# Nanobody swaps against a TOBE domain-containing protein

The target is a TOBE domain-containing protein from Hyphomicrobiales.

Target sequence: MGEANFLPAKVSRTAGDEAEVETALGRAVLPAAAFVSGSPVDGQAVTLCIRPEHFRSAQADEPTVSLGRGRITGSAFFGTHHRCHVAADGMVLTAHLPQTETPDVGAELDLRLTADSIVVLQDGAGV

Starting nanobody, numbered sequentially: EVQLVESGGGLVQPGGSLRLSCAASGRVSSIRQLGWFRQAPGQEREFVALILWYEDITDYSDSAKGRFTISRDNAKNTVYLQMNSLKPEDTGVYFCAAYSVGDRIELYWGQGTQVTVSS

The predicted pose of the binder on its target:
Amino acid sequence: MGEANFLPAKVSRTAGDEAEVETALGRAVLPAAAFVSGSPVDGQAVTLCIRPEHFRSAQADEPTVSLGRGRITGSAFFGTHHRCHVAADGMVLTAHLPQTETPDVGAELDLRLTADSIVVLQDGAGV
Amino acid sequence: EVQLVESGGGLVQPGGSLRLSCAASGRVSSIRQLGWFRQAPGQEREFVALILWYEDITDYSDSAKGRFTISRDNAKNTVYLQMNSLKPEDTGVYFCAAYSVGDRIELYWGQGTQVTVSS
Repeated sequence: MGEANFLPAKVSRTAGDEAEVETALGRAVLPAAAFVSGSPVDGQAVTLCIRPEHFRSAQADEPTVSLGRGRITGSAFFGTHHRCHVAADGMVLTAHLPQTETPDVGAELDLRLTADSIVVLQDGAGV
Repeated sequence: EVQLVESGGGLVQPGGSLRLSCAASGRVSSIRQLGWFRQAPGQEREFVALILWYEDITDYSDSAKGRFTISRDNAKNTVYLQMNSLKPEDTGVYFCAAYSVGDRIELYWGQGTQVTVSS
């Protein structure tokens, strides 16, 4: 079963085929196609679904956005990757780091993703 | 404003069970996600479990998986944490937290309820 992070957010702006979302950690511009139930709605409460394997370094060869910074609070090696717990603004996120890295508990991590790797859930009350 | 009140803590022997409750009041219509965190003396607050308020989605820390179950009752604005097979290392203050999405995204904390696992 695949892992996911669920990050509360609000649509802060819609424009063309993009939408800006605000989380407690910052703002990010996402393609409208990331919204799986329909078009983005300005002001709508949404949930960002983020898979741990989609986190990227700042040196990635593709454009990324930062959700903010977190601190590594735990790490376990799973052979193909390190499964890390990252504390960020009262939340705990799971991130997979490559087996070639050595994640240190207490170190900060920039929580970066490609914008197209984020899925936006619009289900529920939609406040 | 959202207020969160935890209850159900206490002293229990290893292997025992407790059920924690978190009752939300105030502007509860903006709550999107609730969770449980715990803090042992001298330690940072650590994640235990979360539940989405309008989805059937939950998540657990590694230490909680298989032993703890988070659930909710939306009619009562209440979230529960059923804790089974308790161990001394589960001792701490258990806090309820809520993410609210209104004009801005806000995180609210309760005052906590003490759980002590000791013979």

However plausible they seem, all structures and binding effects here are computed predictions, not measurements.

## The CDR loops and the target's strands

Q: The binder's CDR2 residues Leu52 and Ile57 rest on target Phe6, while Glu55 lies against the like-charged target Asp123. With L52R, E55R and I57R, is the binder predicted to become less sticky?

A: Yes, less sticky, and no reliable pose emerges. Arginine could complement Asp123, but putting charges around an aromatic ring may cost more. The starting design remains the parent sequence.

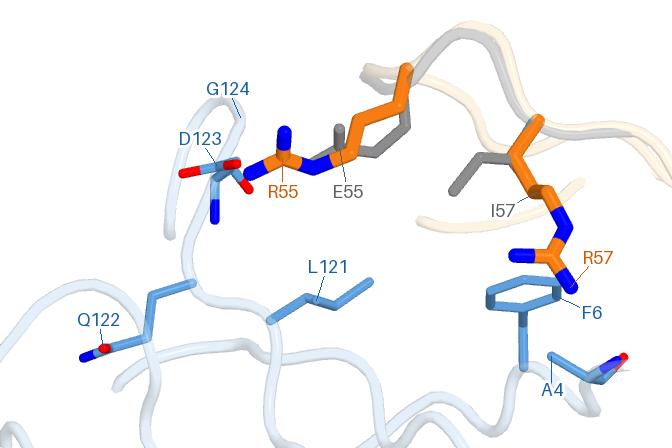
I57R and E55R overlaid on the earlier pose near target Phe6 and Asp123, with old side chains gray, new ones orange and target residues blue. In every panel, a dashed line is a polar contact in that particular model; the text goes by what most predictions agree on, which may be fewer bonds.

Q: Binder Arg32 (CDR1) touches target Ala45, Tyr54 (CDR2) covers target Gly124 and Ala125, and the Gly102 backbone (CDR3) hydrogen-bonds to target Lys10. Does the R32E, Y54N, G102S mutant show enhanced predicted affinity?

A: No, diminished. Its placement is uncertain, so contacts cannot identify the responsible swap.

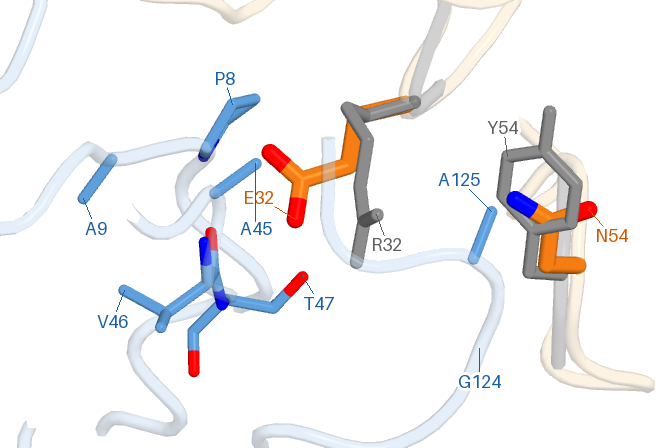
R32E and Y54N overlaid on the earlier pose near target Ala45, Gly124 and Ala125.

Q: Val101 in CDR3 sits against target Lys10 and Ala45. Does V101A make this a better binder in the model?

A: No, a worse one, without a dependable pose. Valine's branches probably supply packing that alanine's lone methyl cannot.

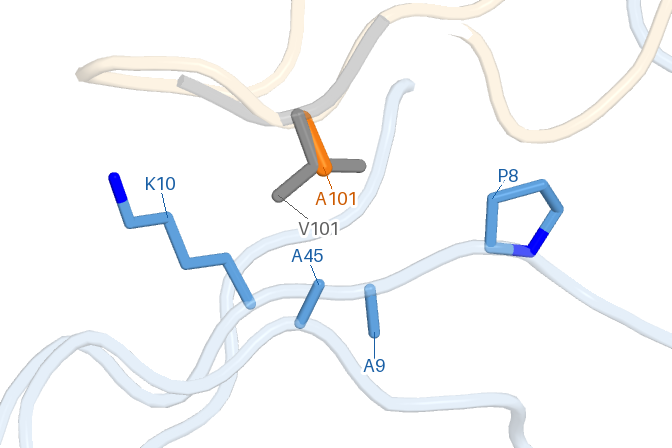
V101A beside target Lys10 and Ala45.

Q: Binder Ser29 has no lasting contact, Val101 meets target Lys10 and Ala45, and Ile105 lies on target Ala9, Glu22, Thr23 and Ala24. Does the S29K, V101H, I105F mutant gain or lose predicted affinity?

A: It loses affinity and has no clear docking position. Rings may fit poorly where branched side chains sat, though neither is tested alone.

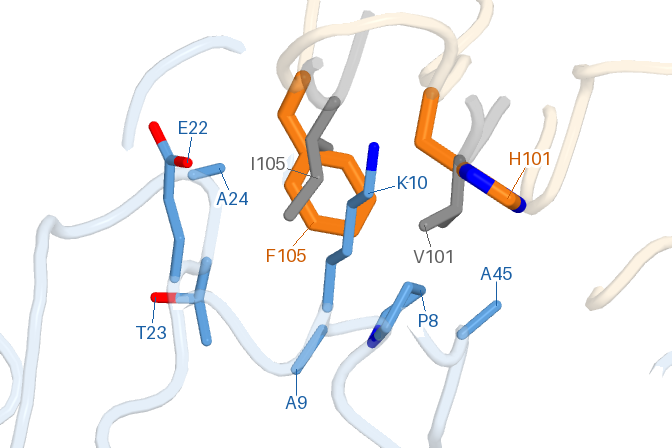
V101H and I105F near target Ala9, Lys10, Thr23 and Ala45.

Q: Binder Glu55 abuts target Asp123. Tyr99 contacts target Pro8 and Met91 and hydrogen-bonds to the target's Asp89 backbone, while the Asp103 backbone bonds to target Lys10. Do E55R, Y99E and D103W improve computed affinity?

A: No, affinity drops, and the pose is unresolved. Replacing tyrosine with a charge on a nonpolar patch is one possible cause.

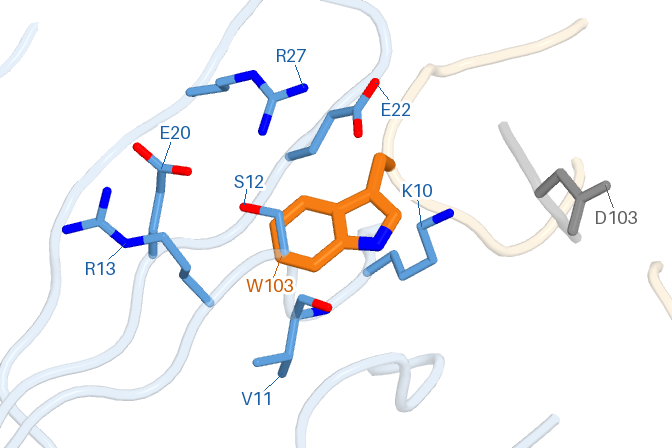
D103W overlaid on the earlier pose near target Lys10, Ser12 and Glu22.

## Around target Asp123 and Phe6

Q: Binder Arg32, Glu55 and Ile57 touch target Ala45, Asp123 and Phe6, respectively. If R32T, E55L and I57V were the only differences, would predicted binding remain the same?

A: No, it would increase greatly, and this mutant becomes the parent sequence. Thr32 only grazes the target, Leu55 rests on Asp123 and Val57 stays on Phe6. The pose shifts: binder Asp59 reaches Phe6 and Ile105 reaches target Pro8. Binder Leu52 leaves Phe6, Phe47 leaves target Val92, and Glu44 loses its salt bridge to target Arg71. Relief of repulsion at Asp123 may contribute, but the swaps share the credit.

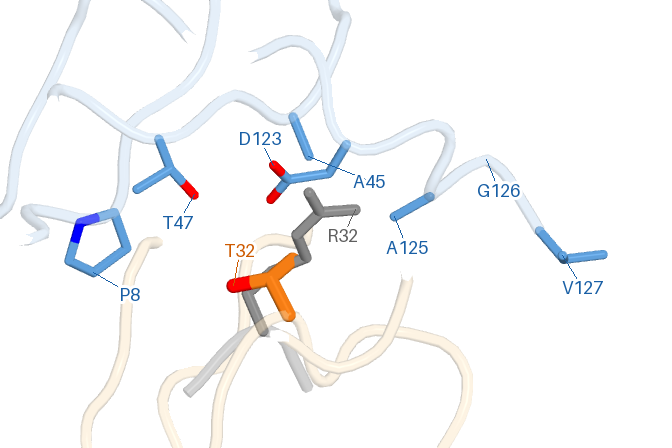
R32T near target Pro8, Ala45, Asp123 and Ala125.

Q: Binder Tyr54 now contacts target Asp123 and Ala125, Val57 meets target Phe6, and Ile105 spans target Pro8, Ala9 and Thr23. Do Y54N, V57I and I105L leave the binder less sticky in the model?

A: Yes, less sticky. Asn54 hydrogen-bonds to the Asp123 backbone and Ile57 keeps Phe6, but Leu105 loses Ala9. The new bond may not repay the loss of the ring.

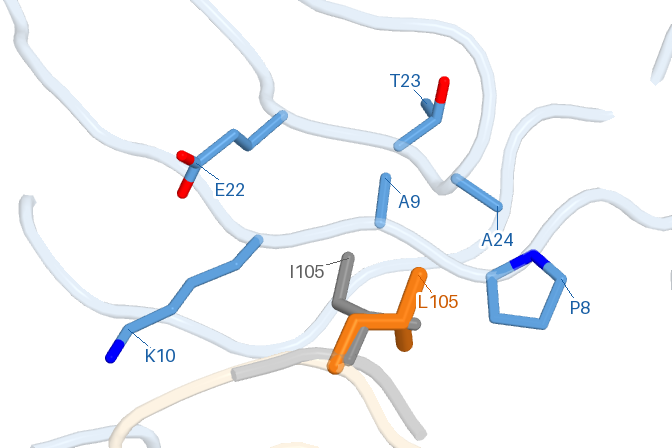
I105L beside target Pro8, Ala9 and Thr23.

Q: Binder Thr32 brushes target Pro8, Ala45, Asp123 and Ala125, Leu55 lies on Asp123, and Val57 on target Phe6. Does the T32V, L55H, V57I mutant show enhanced predicted affinity over the parent sequence?

A: Yes, enhanced, and all three swaps carry forward. Val32 settles against Asp123. His55 touches target Leu121 and hydrogen-bonds to Asp123 and the target's Gln122 backbone. Ile57 holds Phe6, binder Leu52 returns there, and framework Asp62 forms a salt bridge with target Arg83. Histidine plausibly suits this partly polar edge because it both packs and bonds, though its effect is not isolated.

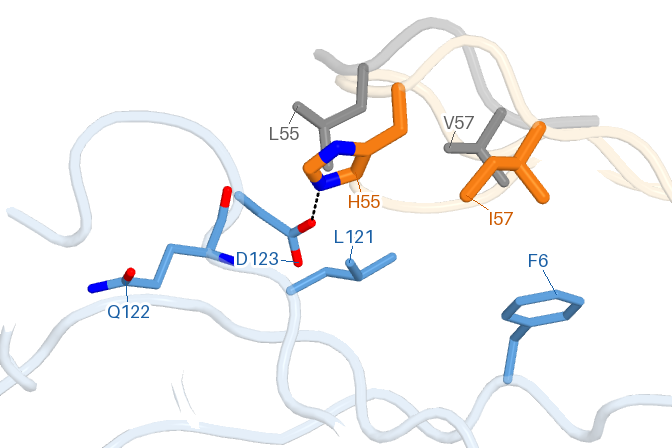
L55H and V57I with target Phe6, Leu121, Gln122 and Asp123.

Q: Binder Val28 makes no stable contact, Val32 touches target Asp123, and His55 engages target Leu121, Gln122 and Asp123. Do V28T, V32R and H55E make a better binder in the model?

A: No, a far worse one. Arg32 reaches target Ala45 and forms a salt bridge with Asp123, but Glu55 hardly meets the target, and Thr28 stays out of contact. Losing histidine's bonds and returning an acid near Asp123 probably outweigh the bridge.

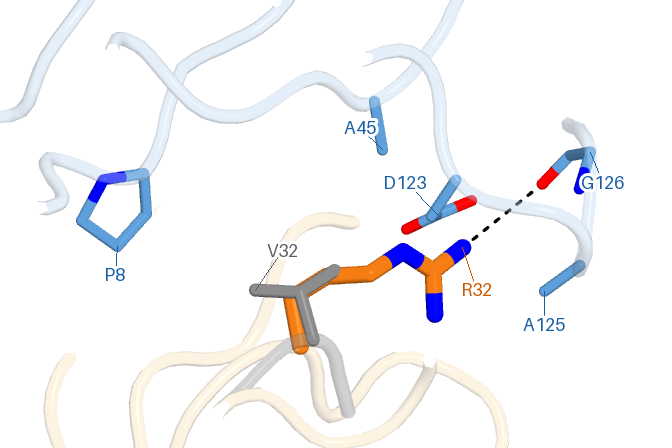
V32R near target Ala45 and Asp123.

Q: Binder Val32 contacts target Asp123, Leu50 (CDR2) contacts target Phe6, and the Gly102 backbone bonds to target Lys10. Does the V32W, L50I, G102D mutant gain or lose predicted affinity?

A: It loses a great deal, and no trustworthy pose remains. Tryptophan may crowd the interface, or the loop may need glycine's flexibility.

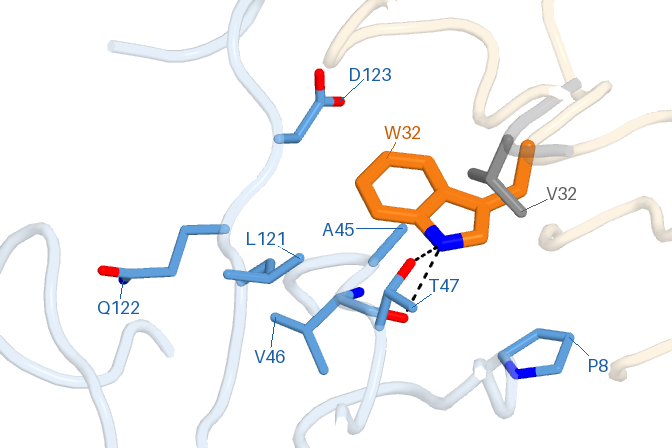
V32W near target Pro8, Thr47 and Asp123.

## The contact patches and their neighbors

Q: Ile31 in CDR1 has no persistent target contact. Does I31L improve computed affinity?

A: Yes, affinity improves, and Leu31 joins the parent sequence. It makes no lasting contact either, so the contacts do not explain the gain. An effect on loop shape is possible.

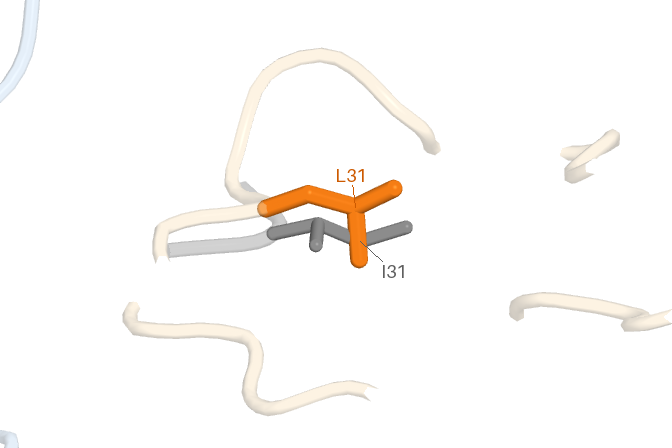
I31L, with no target residue close enough to be drawn.

Q: Binder Leu50 and Leu52 share target Phe6, Leu52 also touches target Thr47, and Tyr99 covers target Pro8 and Met91. With L50I, L52Y and Y99L, would predicted binding remain the same?

A: No, it would decrease sharply, with no convincing pose. All three new side chains can make hydrophobic contacts, which suggests that shape matters too.

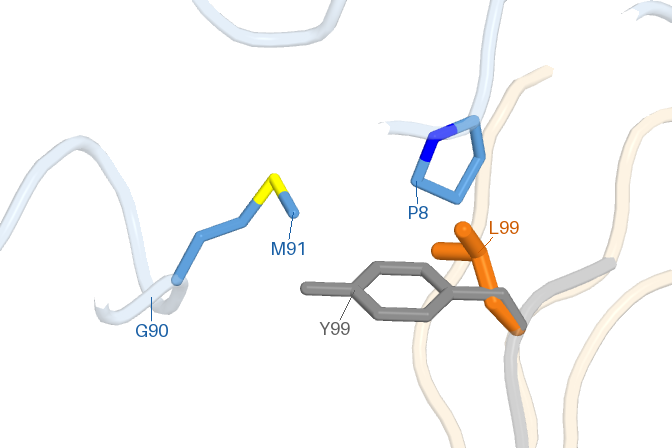
Y99L overlaid on the earlier pose near target Pro8, Gly90 and Met91.

Q: Binder Tyr54 lies on target Asp123 and Gly124, Ile105 spans target Pro8, Ala9 and Thr23, and Leu107 skims target Gly90. Are Y54D, I105V and L107M expected to make the binder less sticky?

A: Yes, much less sticky. Val105 keeps the same partners and Met107 settles on Gly90, but Asp54 brings a like charge near Asp123, the likeliest problem. Binder Val32 also moves from Asp123 to Pro8, and His55 loses its bond to target Gln122.

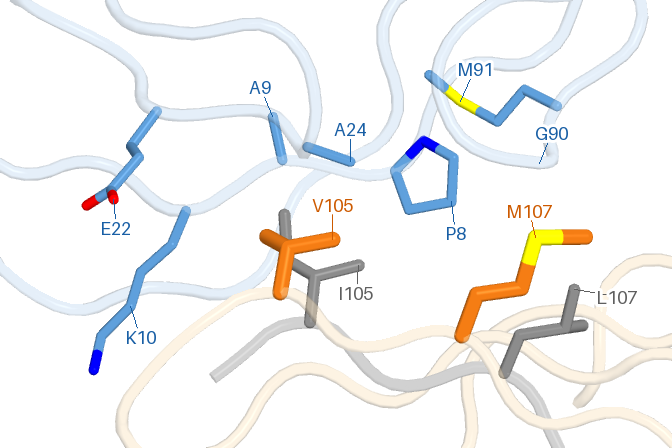
I105V and L107M near target Pro8, Ala9 and Gly90.

Q: Binder Tyr54 rests on target Asp123 and Gly124. Does Y54F show enhanced predicted affinity?

A: No, comparable, so the parent sequence keeps tyrosine. Phe54 makes the same contacts, suggesting that the hydroxyl adds little to what the ring provides.

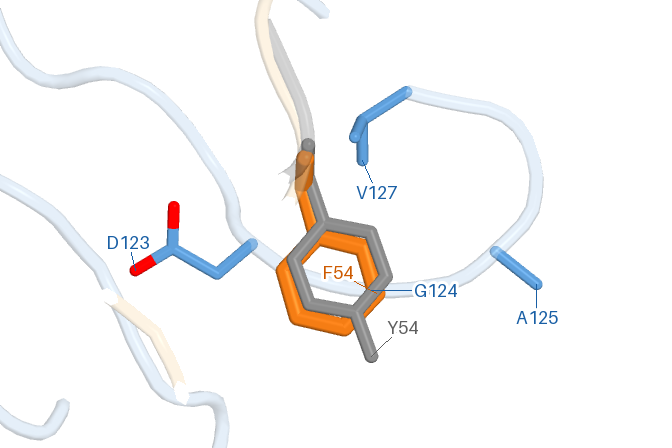
Y54F beside target Asp123 and Gly124.

Q: Binder Tyr54 covers target Asp123 and Gly124, Asp56 has no regular partner, and Ile105 meets target Pro8, Ala9 and Thr23. Do Y54N, D56P and I105L make a better binder in the model?

A: No, a worse one. Asn54 keeps only Asp123, Leu105 again loses Ala9, and Pro56 finds no partner. Binder Val32 leaves Asp123 and His55 loses its bond to target Gln122. New contacts elsewhere, including the restored salt bridge from binder Glu44 to target Arg71, apparently cannot compensate.

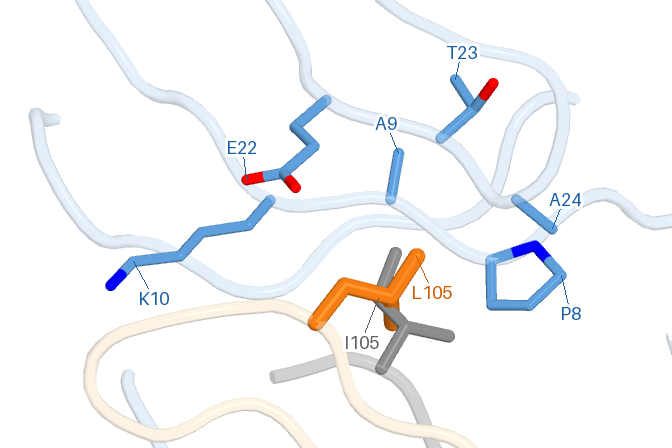
I105L near target Pro8, Ala9 and Thr23.

Q: Binder Val32 sits against target Asp123. Does V32Q gain or lose predicted affinity?

A: It loses affinity. Yet Gln32 touches target Pro8 and Asp123 and hydrogen-bonds to target Thr47, Asp123 and the Val46 backbone. The contacts do not explain the loss, though desolvating and ordering a flexible polar side chain may cost more than its bonds return.

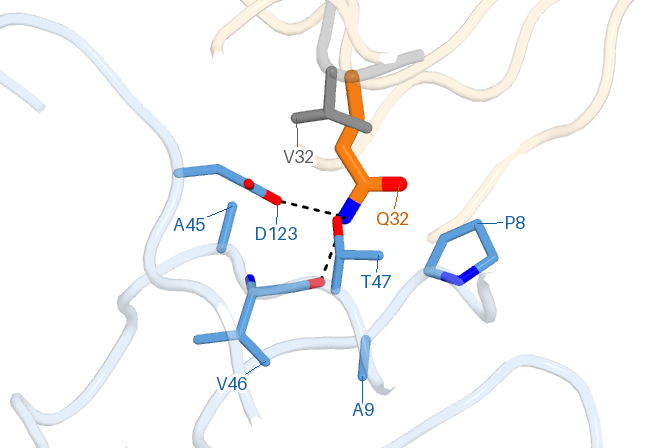
V32Q among target Pro8, Val46, Thr47 and Asp123.

## The whole interface

The best design differs from the start by I31L, R32V and E55H. It is predicted to bind far better, with a confidently modelled interface.

Final sequence: EVQLVESGGGLVQPGGSLRLSCAASGRVSSLVQLGWFRQAPGQEREFVALILWYHDITDYSDSAKGRFTISRDNAKNTVYLQMNSLKPEDTGVYFCAAYSVGDRIELYWGQGTQVTVSS

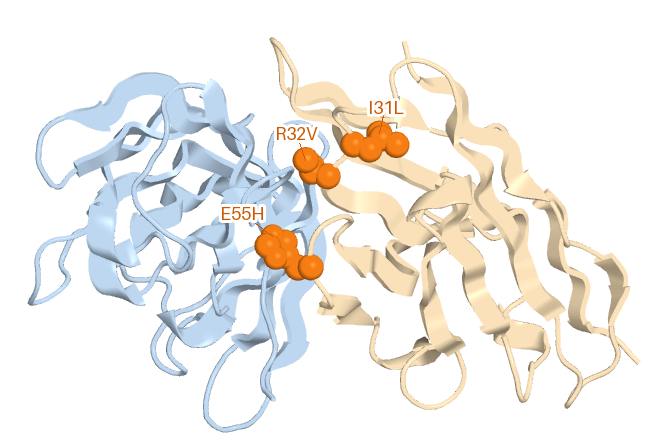
The final complex, with the target pale blue, the binder pale orange and the changed side chains as orange spheres.

Around target Phe6, the predictions favor aliphatic side chains: binder Leu50, Leu52 and Ile57. Near target Asp123, they favor compact valine at binder position 32, an aromatic ring at 54 and hydrogen-bonding histidine at 55. Leucine is preferred at 31, despite lying outside the interface.

In CDR3, they favor keeping Tyr99 on target Pro8 and Met91, with branched Val101 and Ile105 along the target's Pro8 to Lys10 stretch. The Gly102 backbone bonds to that lysine, and framework Asp62 pairs with target Arg83.

The predictions argue against acids beside Asp123, arginines around Phe6, long or bulky residues at binder position 32, and shrinking Val101. An added hydrogen bond or salt bridge does not by itself ensure better predicted binding.